An arginine on a strand of the target, a bacterial stress-response A/B barrel domain-containing protein, offers a positive charge beside an otherwise largely helical site. The binder is a nanobody, and both chains are numbered sequentially, without an antibody scheme. All structures and binding effects described here are predicted by computation, not measured at the bench.

Target sequence: MIKHIVMWQLKDAAHGNDSQTNARLIQEKLEALRGRIKGMCAIEVGLDFSRSESSGDVVLYSEFVDRQSLDAYQLHPLHQALKPFIGEASRERRVVDYEI

Starting nanobody: QVQLVESGGGLVQAGGSLRLSCAASGFSVSDYIMGWYRQAPGKQRELVAAIATFGGTYYGDSVKGRFTISRGNAKNTVYLQMNSLSVEDTAVYYCARIDIDGGNAYNVDDVDYWGQGTQVTVSS

Predicted starting complex, target first:
């Protein structure tokens, strides 16, 4: 079981929206992948509520059956199509990939 | 400074083979999605093959089974082995780096960096 966890900090403005609006749009877009990615066992996108200096803005939590499934997700057209929107809206991205 | 330098193009008879190389500098090829694109005269540039950071690959339908993308991490180089070439494969071939965070490999407008291209000409 592979865990793929991504945290973003968003720009104050992008796509003509504020960061709160873009966070909700990122959540909607990523959660729309649920059930469409072979080997993805779970997906959850959270929006930060604490808003501290240490806080990120959006978190992806996802699970894959194996490393090969995560690798296929990286090239999957549905995932690839989301990257430009998320990338333009974000100013920082951190990733942790681990296996249990 | 990011640089991508393609080589290995040339003239080849139909049914023949070529191996393209893309020497990268300024970054590690294992940290990005790397792709080969081609542009035939009067056509739009199109994705031919891509390789992910863990070695997963994509091939366009017209080249699947004939072309193989691979990566030599020690040489920081990406390769395209092209077999069973036909006249329809005639194009300028471009090496590309796709940003893992924000780039859509299936949209040429999202490509991070391009090489200068290498001509492949297949004669009948």
């Amino acid at each position: 079981m592979i865990k793929h966890i991504v945290m973003w900090q968003l720009k104050d403005a992008a796509h003509g929206n504020d960061s709160q609006t873009n966070a909700r749009l990122i959540q909607e877009k990523l959660e729309a992948l649920r059930g469409r990615i072979k080997g993805m066992c779970a997906i959850e996108v959270g929006l930060d509520f604490s808003r501290s200096e240490s806080s990120g803005d959006v978190v992806l939590y996802s699970e894959f059956v194996d490393r090969q499934s995560l690798d296929a997700y990286q090239l999957h057209p549905l995932h690839q199509a989301l990257k430009p929107f998320i990338g333009e809206a974000s100013r920082e991205r951190r990733v942790v990939d681990y296996e249990i | 400074q990011v640089q991508l330098v393609e080589s290995g193009g040339g003239l080849v008879q139909a049914g023949g083979s070529l191996r393209l190389s893309c020497a990268a500098s300024g970054f590690s090829v294992s940290d990005y999605i790397m792709g080969w694109y081609r542009q035939a005269p009067g056509k739009q540039r199109e994705l031919v093959a891509a390789i992910a950071t863990f070695g997963g690959t994509y091939y366009g339908d017209s080249v699947k089974g004939r072309f193989t993308i691979s990566r030599g991490n020690a040489k920081n180089t990406v390769y395209l082995q092209m077999n069973s070439l036909s006249v329809e494969d005639t194009a300028v071939y471009y090496c590309a780096r796709i940003d893992i965070d924000g780039g859509n490999a299936y949209n040429v407008d999202d490509v991070d960096y391009w090489g200068q291209g290498t001509q492949v000409t297949v004669s009948s």

At the outset, the binder's CDR2 lies against target L70, D71, Q74 and L75, helped by I33 of CDR1. CDR3 runs along target P77, Q80, K83 and P84, and its D101 forms a salt bridge with that arginine, R93. Each round changes the incumbent, the best binder so far.

Round 1 changes F to Y at position 54 and G to Y at position 102. F54 rests on target L70 and D71, with a backbone hydrogen bond to the latter, while G102 grazes target K83, P84 and G87. Once both tyrosines are in the sequence, predicted affinity is higher, and both are kept. Y54 retains only its packing against D71, but Y102 now lies on target G87 and R93. A ring filling the space beside glycine plausibly helps, although neither change is tested alone.

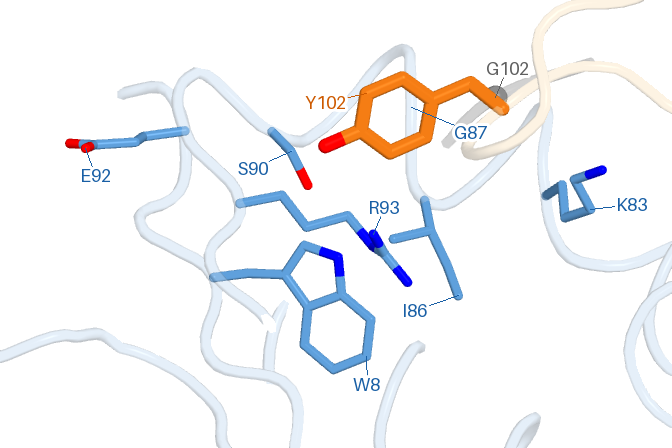
G to Y at position 102, with the old residue gray, the new one orange, and target residues including G87 and R93 blue. Each close-up shows one of several predicted models, with close polar atoms joined by dashes; the text goes by what most predictions agree on, which may be fewer bonds.

Round 2 changes G to V at position 56 and Y to S at position 106. The G56 backbone hydrogen-bonds to target D71; Y106 covers target P77 and Q80 and bonds to the L75 backbone. Computed against the incumbent, the outcome is strongly negative for binding. No reliable pose emerges. Valine may crowd the CDR2 turn, and serine is probably too short to replace the ring.

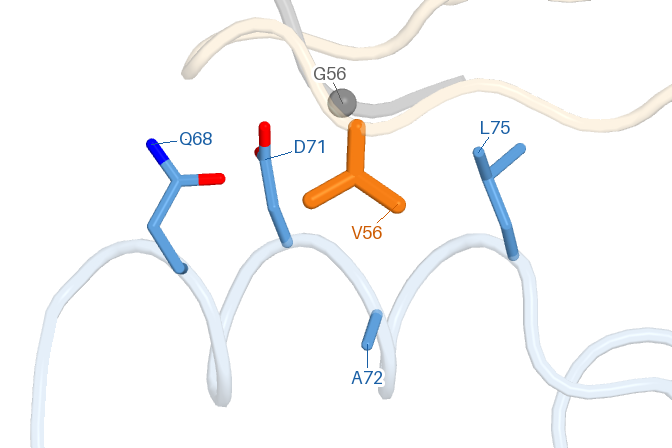
G to V at position 56, near target Q68, D71 and L75.

Round 3 changes I to Q at position 33, G to R at position 55 and G to D at position 103. I33 touches target L75, and the glycine backbones bond to target D71 and K83, respectively. This binder is predicted to be a far weaker hit than the incumbent. Its placement is uncertain, but it may miss both a hydrophobic contact and the backbone freedom of glycine.

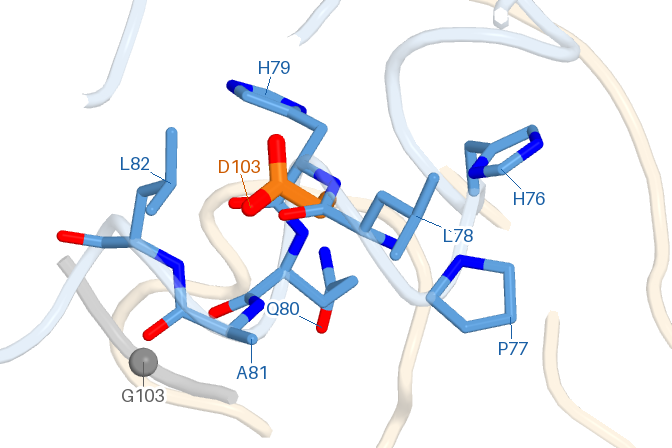
G to D at position 103, overlaid on the incumbent's pose near target P77, Q80 and A81.

Round 4 changes D to L at position 99 and I to D at position 100. Both original backbones bond to target K83, and I100 also leans on target Q74. With this pair in place, expected affinity is much lower. The model finds no convincing arrangement, perhaps because a carboxylate is costly to bury where isoleucine sits.

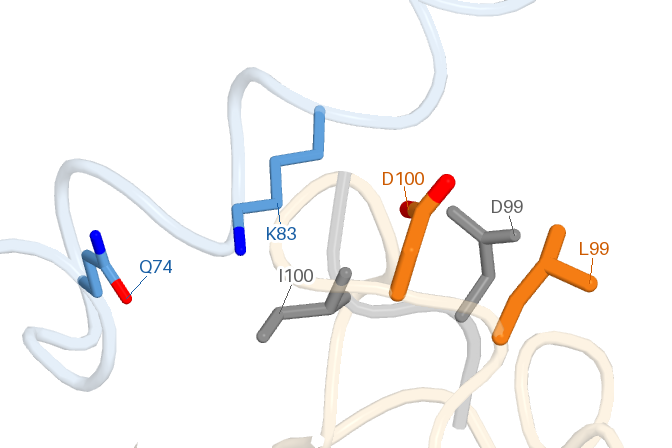
D to L at position 99 and I to D at position 100, with target Q74 and K83.

Round 5 changes Y to S at position 54, Y to G at position 58 and D to I at position 110. Y54 lies against target D71, while Y58 and D110 only brush target L75 and P84, respectively. The computed effect on binding is sharply negative. There is no dependable structure to inspect, though removing two rings may leave CDR2 poorly supported.

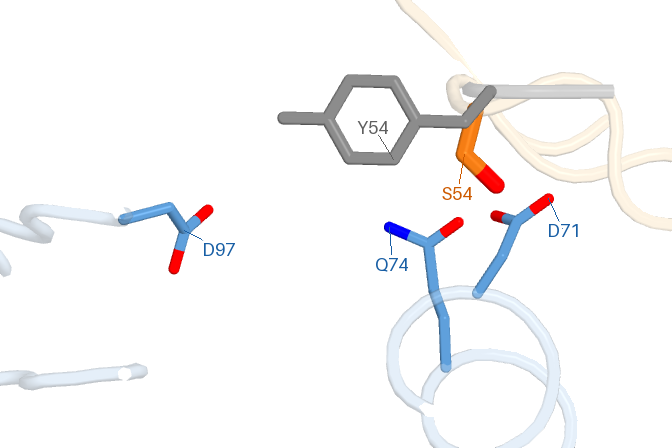
Y to S at position 54, overlaid on the incumbent's pose near target D71, Q74 and D97.

Round 6 changes G to K at position 56 and N to G at position 104. G56 offers its backbone to target D71, and N104 sits against target Q80 and P84. The modelled binder is a much weaker hit, with no settled pose. Lysine, like valine earlier, may not fit a turn built around glycine.

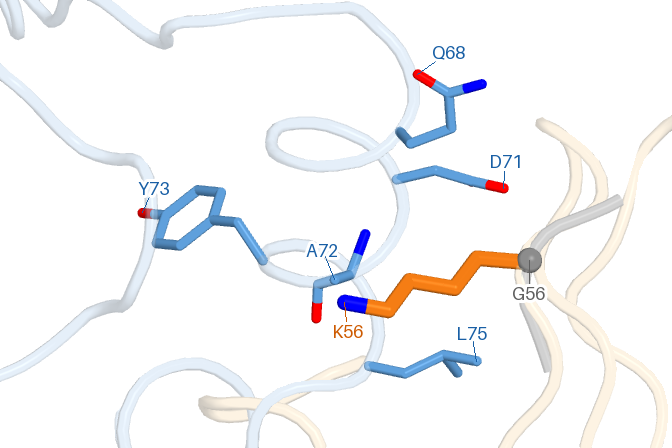
G to K at position 56, overlaid on the incumbent's pose near target Q68, D71 and L75.

Round 7 changes T to R at position 53 and N to Q at position 104. T53 hydrogen-bonds to target Q74 through both backbone and side chain; N104 meets target Q80 and P84. Once these are introduced, predicted affinity falls steeply. Both side chains grow longer, but without a trustworthy pose the contacts cannot explain the loss.

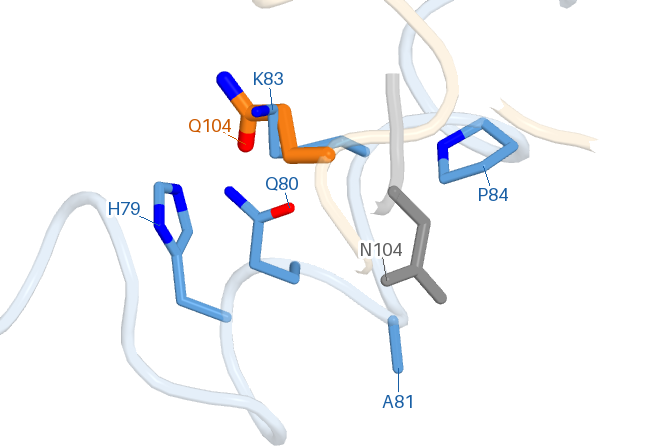
N to Q at position 104, overlaid on the incumbent's pose near target Q80, K83 and P84.

Round 8 changes A to L at position 52, N to F at position 104 and D to I at position 110. A52 nestles against target Q74 and L75, N104 contacts target Q80 and P84, and D110 skims P84. Against the incumbent, the computed outcome is heavily negative. The binder cannot be placed reliably, possibly because added bulk holds its loops off the helices.

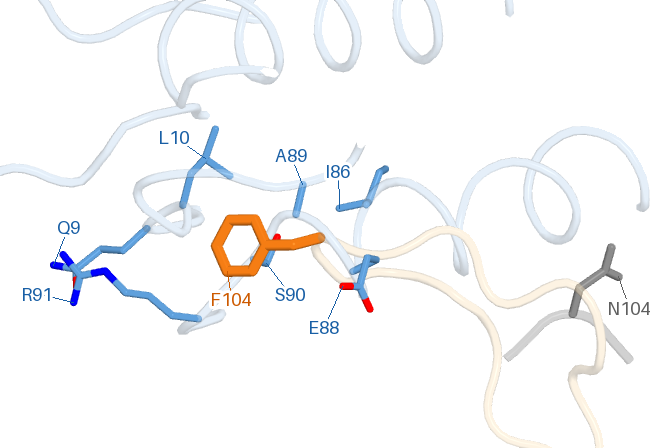
N to F at position 104, overlaid on the incumbent's pose with target I86, E88 and S90.

Round 9 changes T to R at position 53, Y to V at position 58 and I to Q at position 100. T53 bonds to target Q74, Y58 brushes target L75, and I100 contacts Q74 while its backbone bonds to target K83. This binder is a stronger predicted hit and becomes the incumbent. V58 packs against L75, a suitable hydrophobic partner, Q100 keeps the backbone bond, and R53 merely grazes target D71. Binder I33 and A52 gain packing on Q74 and D71, respectively, suggesting closer seating. Since R53 is tolerated here, the loss in round 7 may reflect Q104 or the different surroundings.

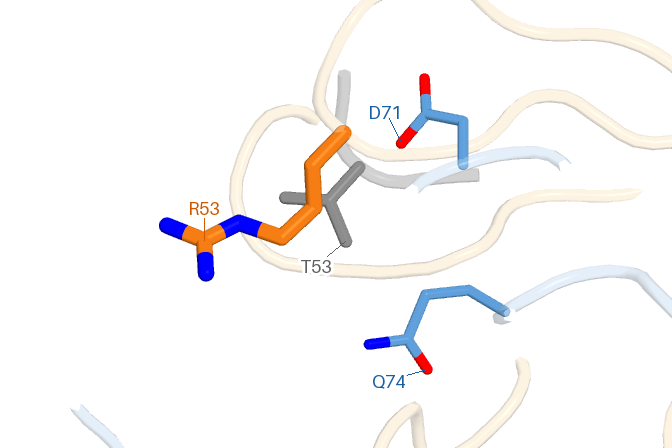
T to R at position 53, beside target D71 and Q74.

Round 10 changes T to A at position 57 and Q to L at position 100. T57 scarcely reaches target L75, and the Q100 backbone bonds to target K83. With both in the sequence, modelled affinity is higher, so they carry forward. The new residues make the same contacts, while binder I33 leaves target Q74, and binder D99 and G103 lose their bonds to K83. The contacts do not account for the gain.

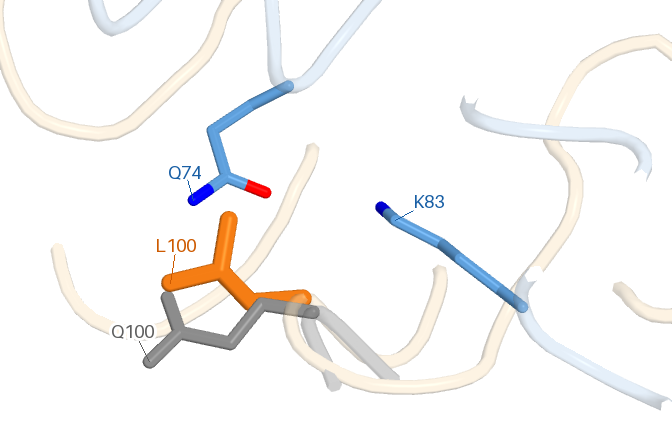
Q to L at position 100, beside target Q74 and K83.

Round 11 changes D to M at position 101 and Y to L at position 106. D101 pairs with target R93; Y106 engages target P77, Q80 and the L75 backbone. The computed result is strongly negative for binding. M101 packs against target V6, R93 and V95, and L106 keeps only P77. Binder Y54 gains a bond to target D97, and L100 meets target Q74, but these additions apparently cannot repay the lost salt bridge and tyrosine contacts.

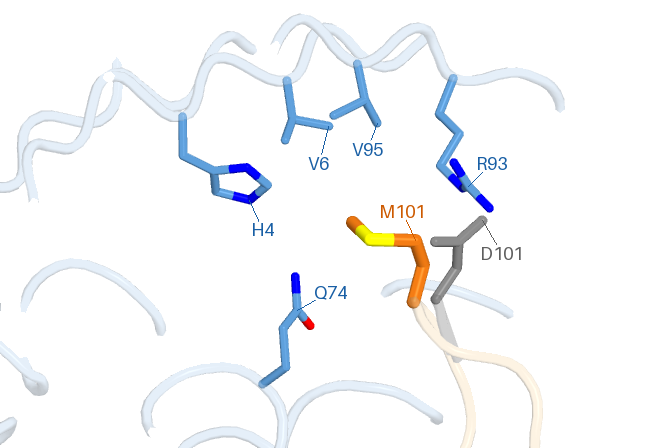
D to M at position 101, among target V6, R93 and V95.

Round 12 changes A to T at position 52 and D to Y at position 101. A52 fits against target D71 and L75, and D101 bridges to target R93. The prediction is a far weaker hit than the incumbent, with no credible pose. Branched threonine may crowd the helix, and tyrosine cannot balance the arginine's charge.

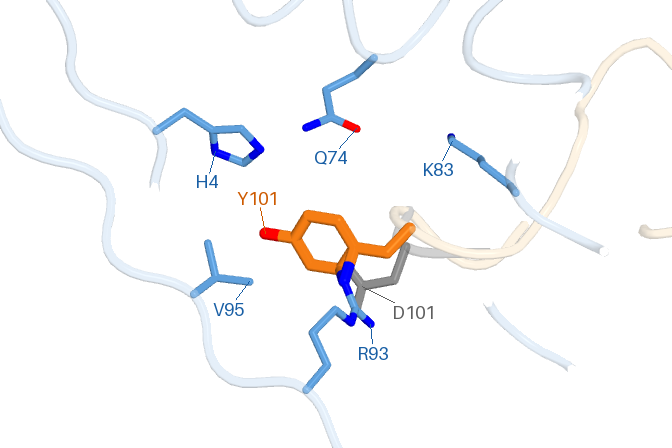
D to Y at position 101, near target K83, R93 and V95.

Round 13 changes Y to R at position 54 and D to Q at position 101. In this incumbent, Y54 rests on target R67 and D71, with backbone bonds to target Q68 and D71; D101 pairs with target R93. After these changes, expected affinity is far lower. The pose is unresolved, but R54 may repel R67, and neutral glutamine cannot form a salt bridge.

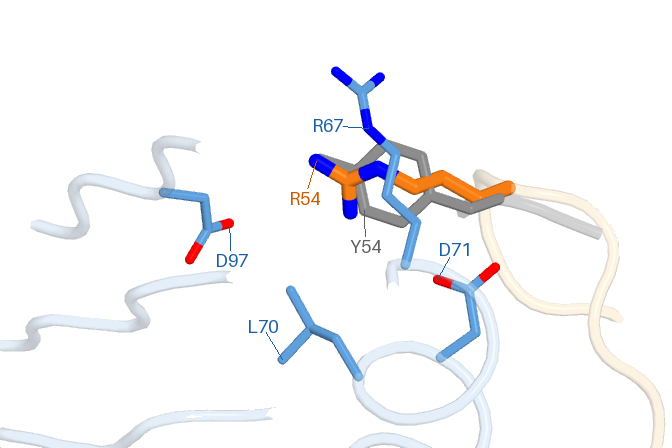
Y to R at position 54, near target R67, D71 and D97.

Round 14 changes R to K at position 53 and A to I at position 105. The original backbones bond to target D71 and Q80, respectively. Computed against the incumbent, the outcome is negative for binding. Both bonds survive, I105 adds packing on Q80, and binder G103 regains its bond to target K83. However, binder Y106 loses its bond to target L75, suggesting that a larger neighbour disturbs it.

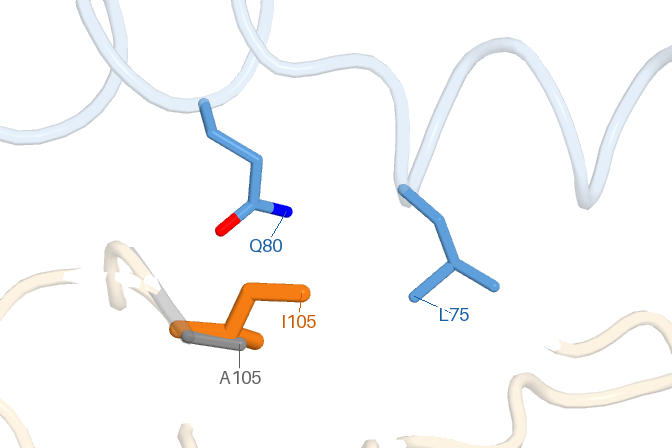
A to I at position 105, beside target L75 and Q80.

Round 15 changes L to W at position 100 and G to H at position 103. The L100 backbone bonds to target K83, while G103 lightly touches target Q80 and K83. This binder is predicted to be a comparable hit, and the incumbent stays. W100 lies on target Q74, and the H103 and D99 backbones take over bonding to K83. Binder Y102 trades target I86 and R93 for packing and a hydrogen bond with target E88, while D101 loses its salt bridge. Gains and losses seem to cancel.

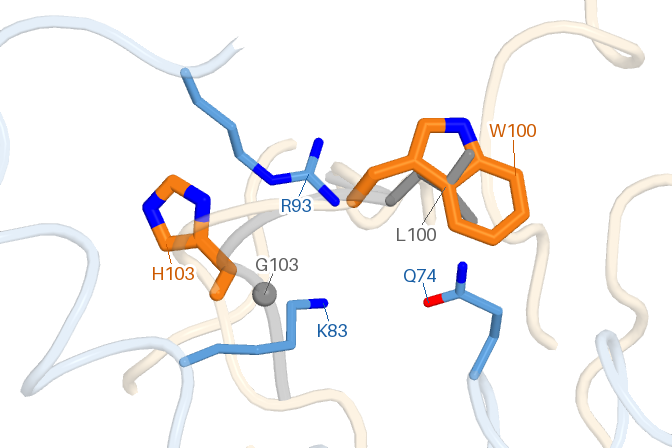
L to W at position 100 and G to H at position 103, with target Q74, K83 and R93.

Round 16 changes Y to D at position 102 and A to Y at position 105. Y102 covers target I86, G87 and R93, and the A105 backbone bonds to target Q80. With both installed, predicted affinity is much lower. D102 only grazes target K83, although binder G103 regains its bond there. Y105 keeps the Q80 bond, packs against target L75 and Q80, and takes the L75 backbone bond from binder Y106. Uncovering the patch beneath Y102 is a likely cost.

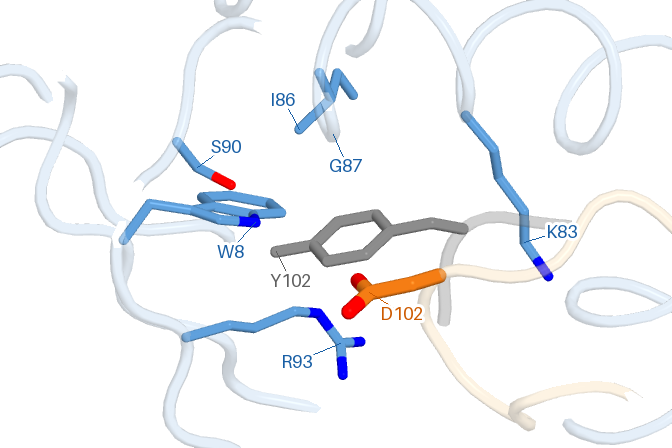
Y to D at position 102, near target K83, I86, G87 and R93.

Round 17 changes Y to G at position 54 and L to P at position 100. Y54 engages target R67, Q68 and D71, and L100 bonds to target K83. The computed effect on binding is negative. P100 retains the backbone bond and binder G103 adds one, but G54 hardly reaches D71. Binder A52, R53 and G55 also lose their hold on D71, and R53 approaches the like charge of target R93. The ring may help seat the whole loop.

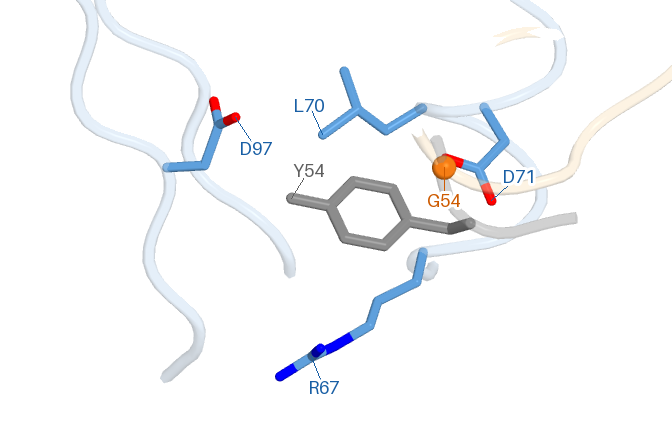
Y to G at position 54, near target R67, L70 and D71.

Round 18 changes L to R at position 100 and Y to H at position 106. L100 bonds to target K83, and Y106 engages target L75, P77 and Q80. The modelled binder is a far weaker hit. Both replacements make only glancing contact, and binder Y54 and G56 lose their bonds to target Q68. Arginine may be repelled by K83, while histidine probably lacks tyrosine's reach.

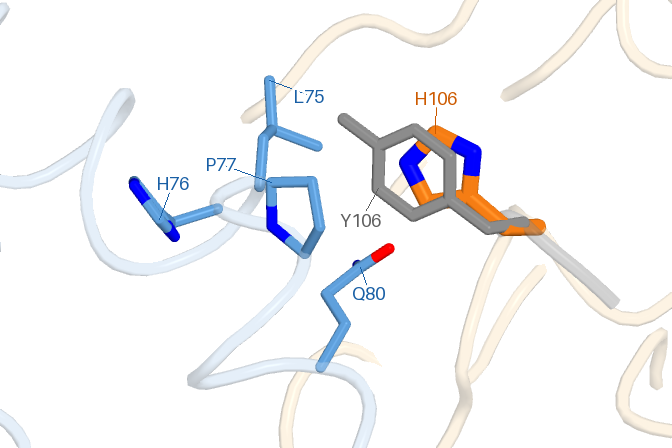
Y to H at position 106, beside target L75, P77 and Q80.

The best design overall is that of round 10, carrying R53, Y54, A57, V58, L100 and Y102. It is predicted to bind far better than the starting nanobody, with a confidently modelled interface.

Final nanobody: QVQLVESGGGLVQAGGSLRLSCAASGFSVSDYIMGWYRQAPGKQRELVAAIARYGGAVYGDSVKGRFTISRGNAKNTVYLQMNSLSVEDTAVYYCARIDLDYGNAYNVDDVDYWGQGTQVTVSS

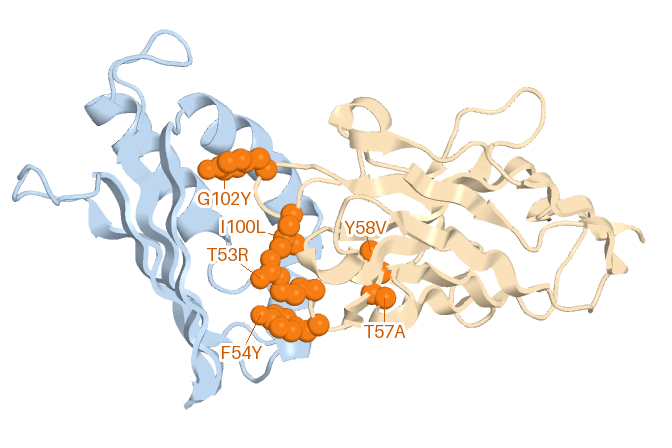
The final complex, with the target pale blue, the binder pale orange, and side chains that differ from the start as orange spheres.

Because every round combines changes, preferences at single positions remain inferences. In CDR2, the predictions favor a compact loop presenting its backbone to target Q68 and D71: alanine at 52, glycines at 55 and 56, and an aromatic ring at 54. Hydrophobic binder residues at 33 and 58 suit target L75. In CDR3, they favor aspartate at 101 for target R93, tyrosine at 102 over target I86, G87 and R93, and tyrosine at 106 to cover target P77 and Q80 while bonding to the L75 backbone. Asparagine at 104 and alanine at 105 fit along Q80. Position 100 meets target K83 through its backbone and accepts some variety, with leucine in the best design. The predictions disfavor charge at 100, bulk at 52, 56 or 105, replacing the acid at 101, and giving up the rings at 54, 102 or 106.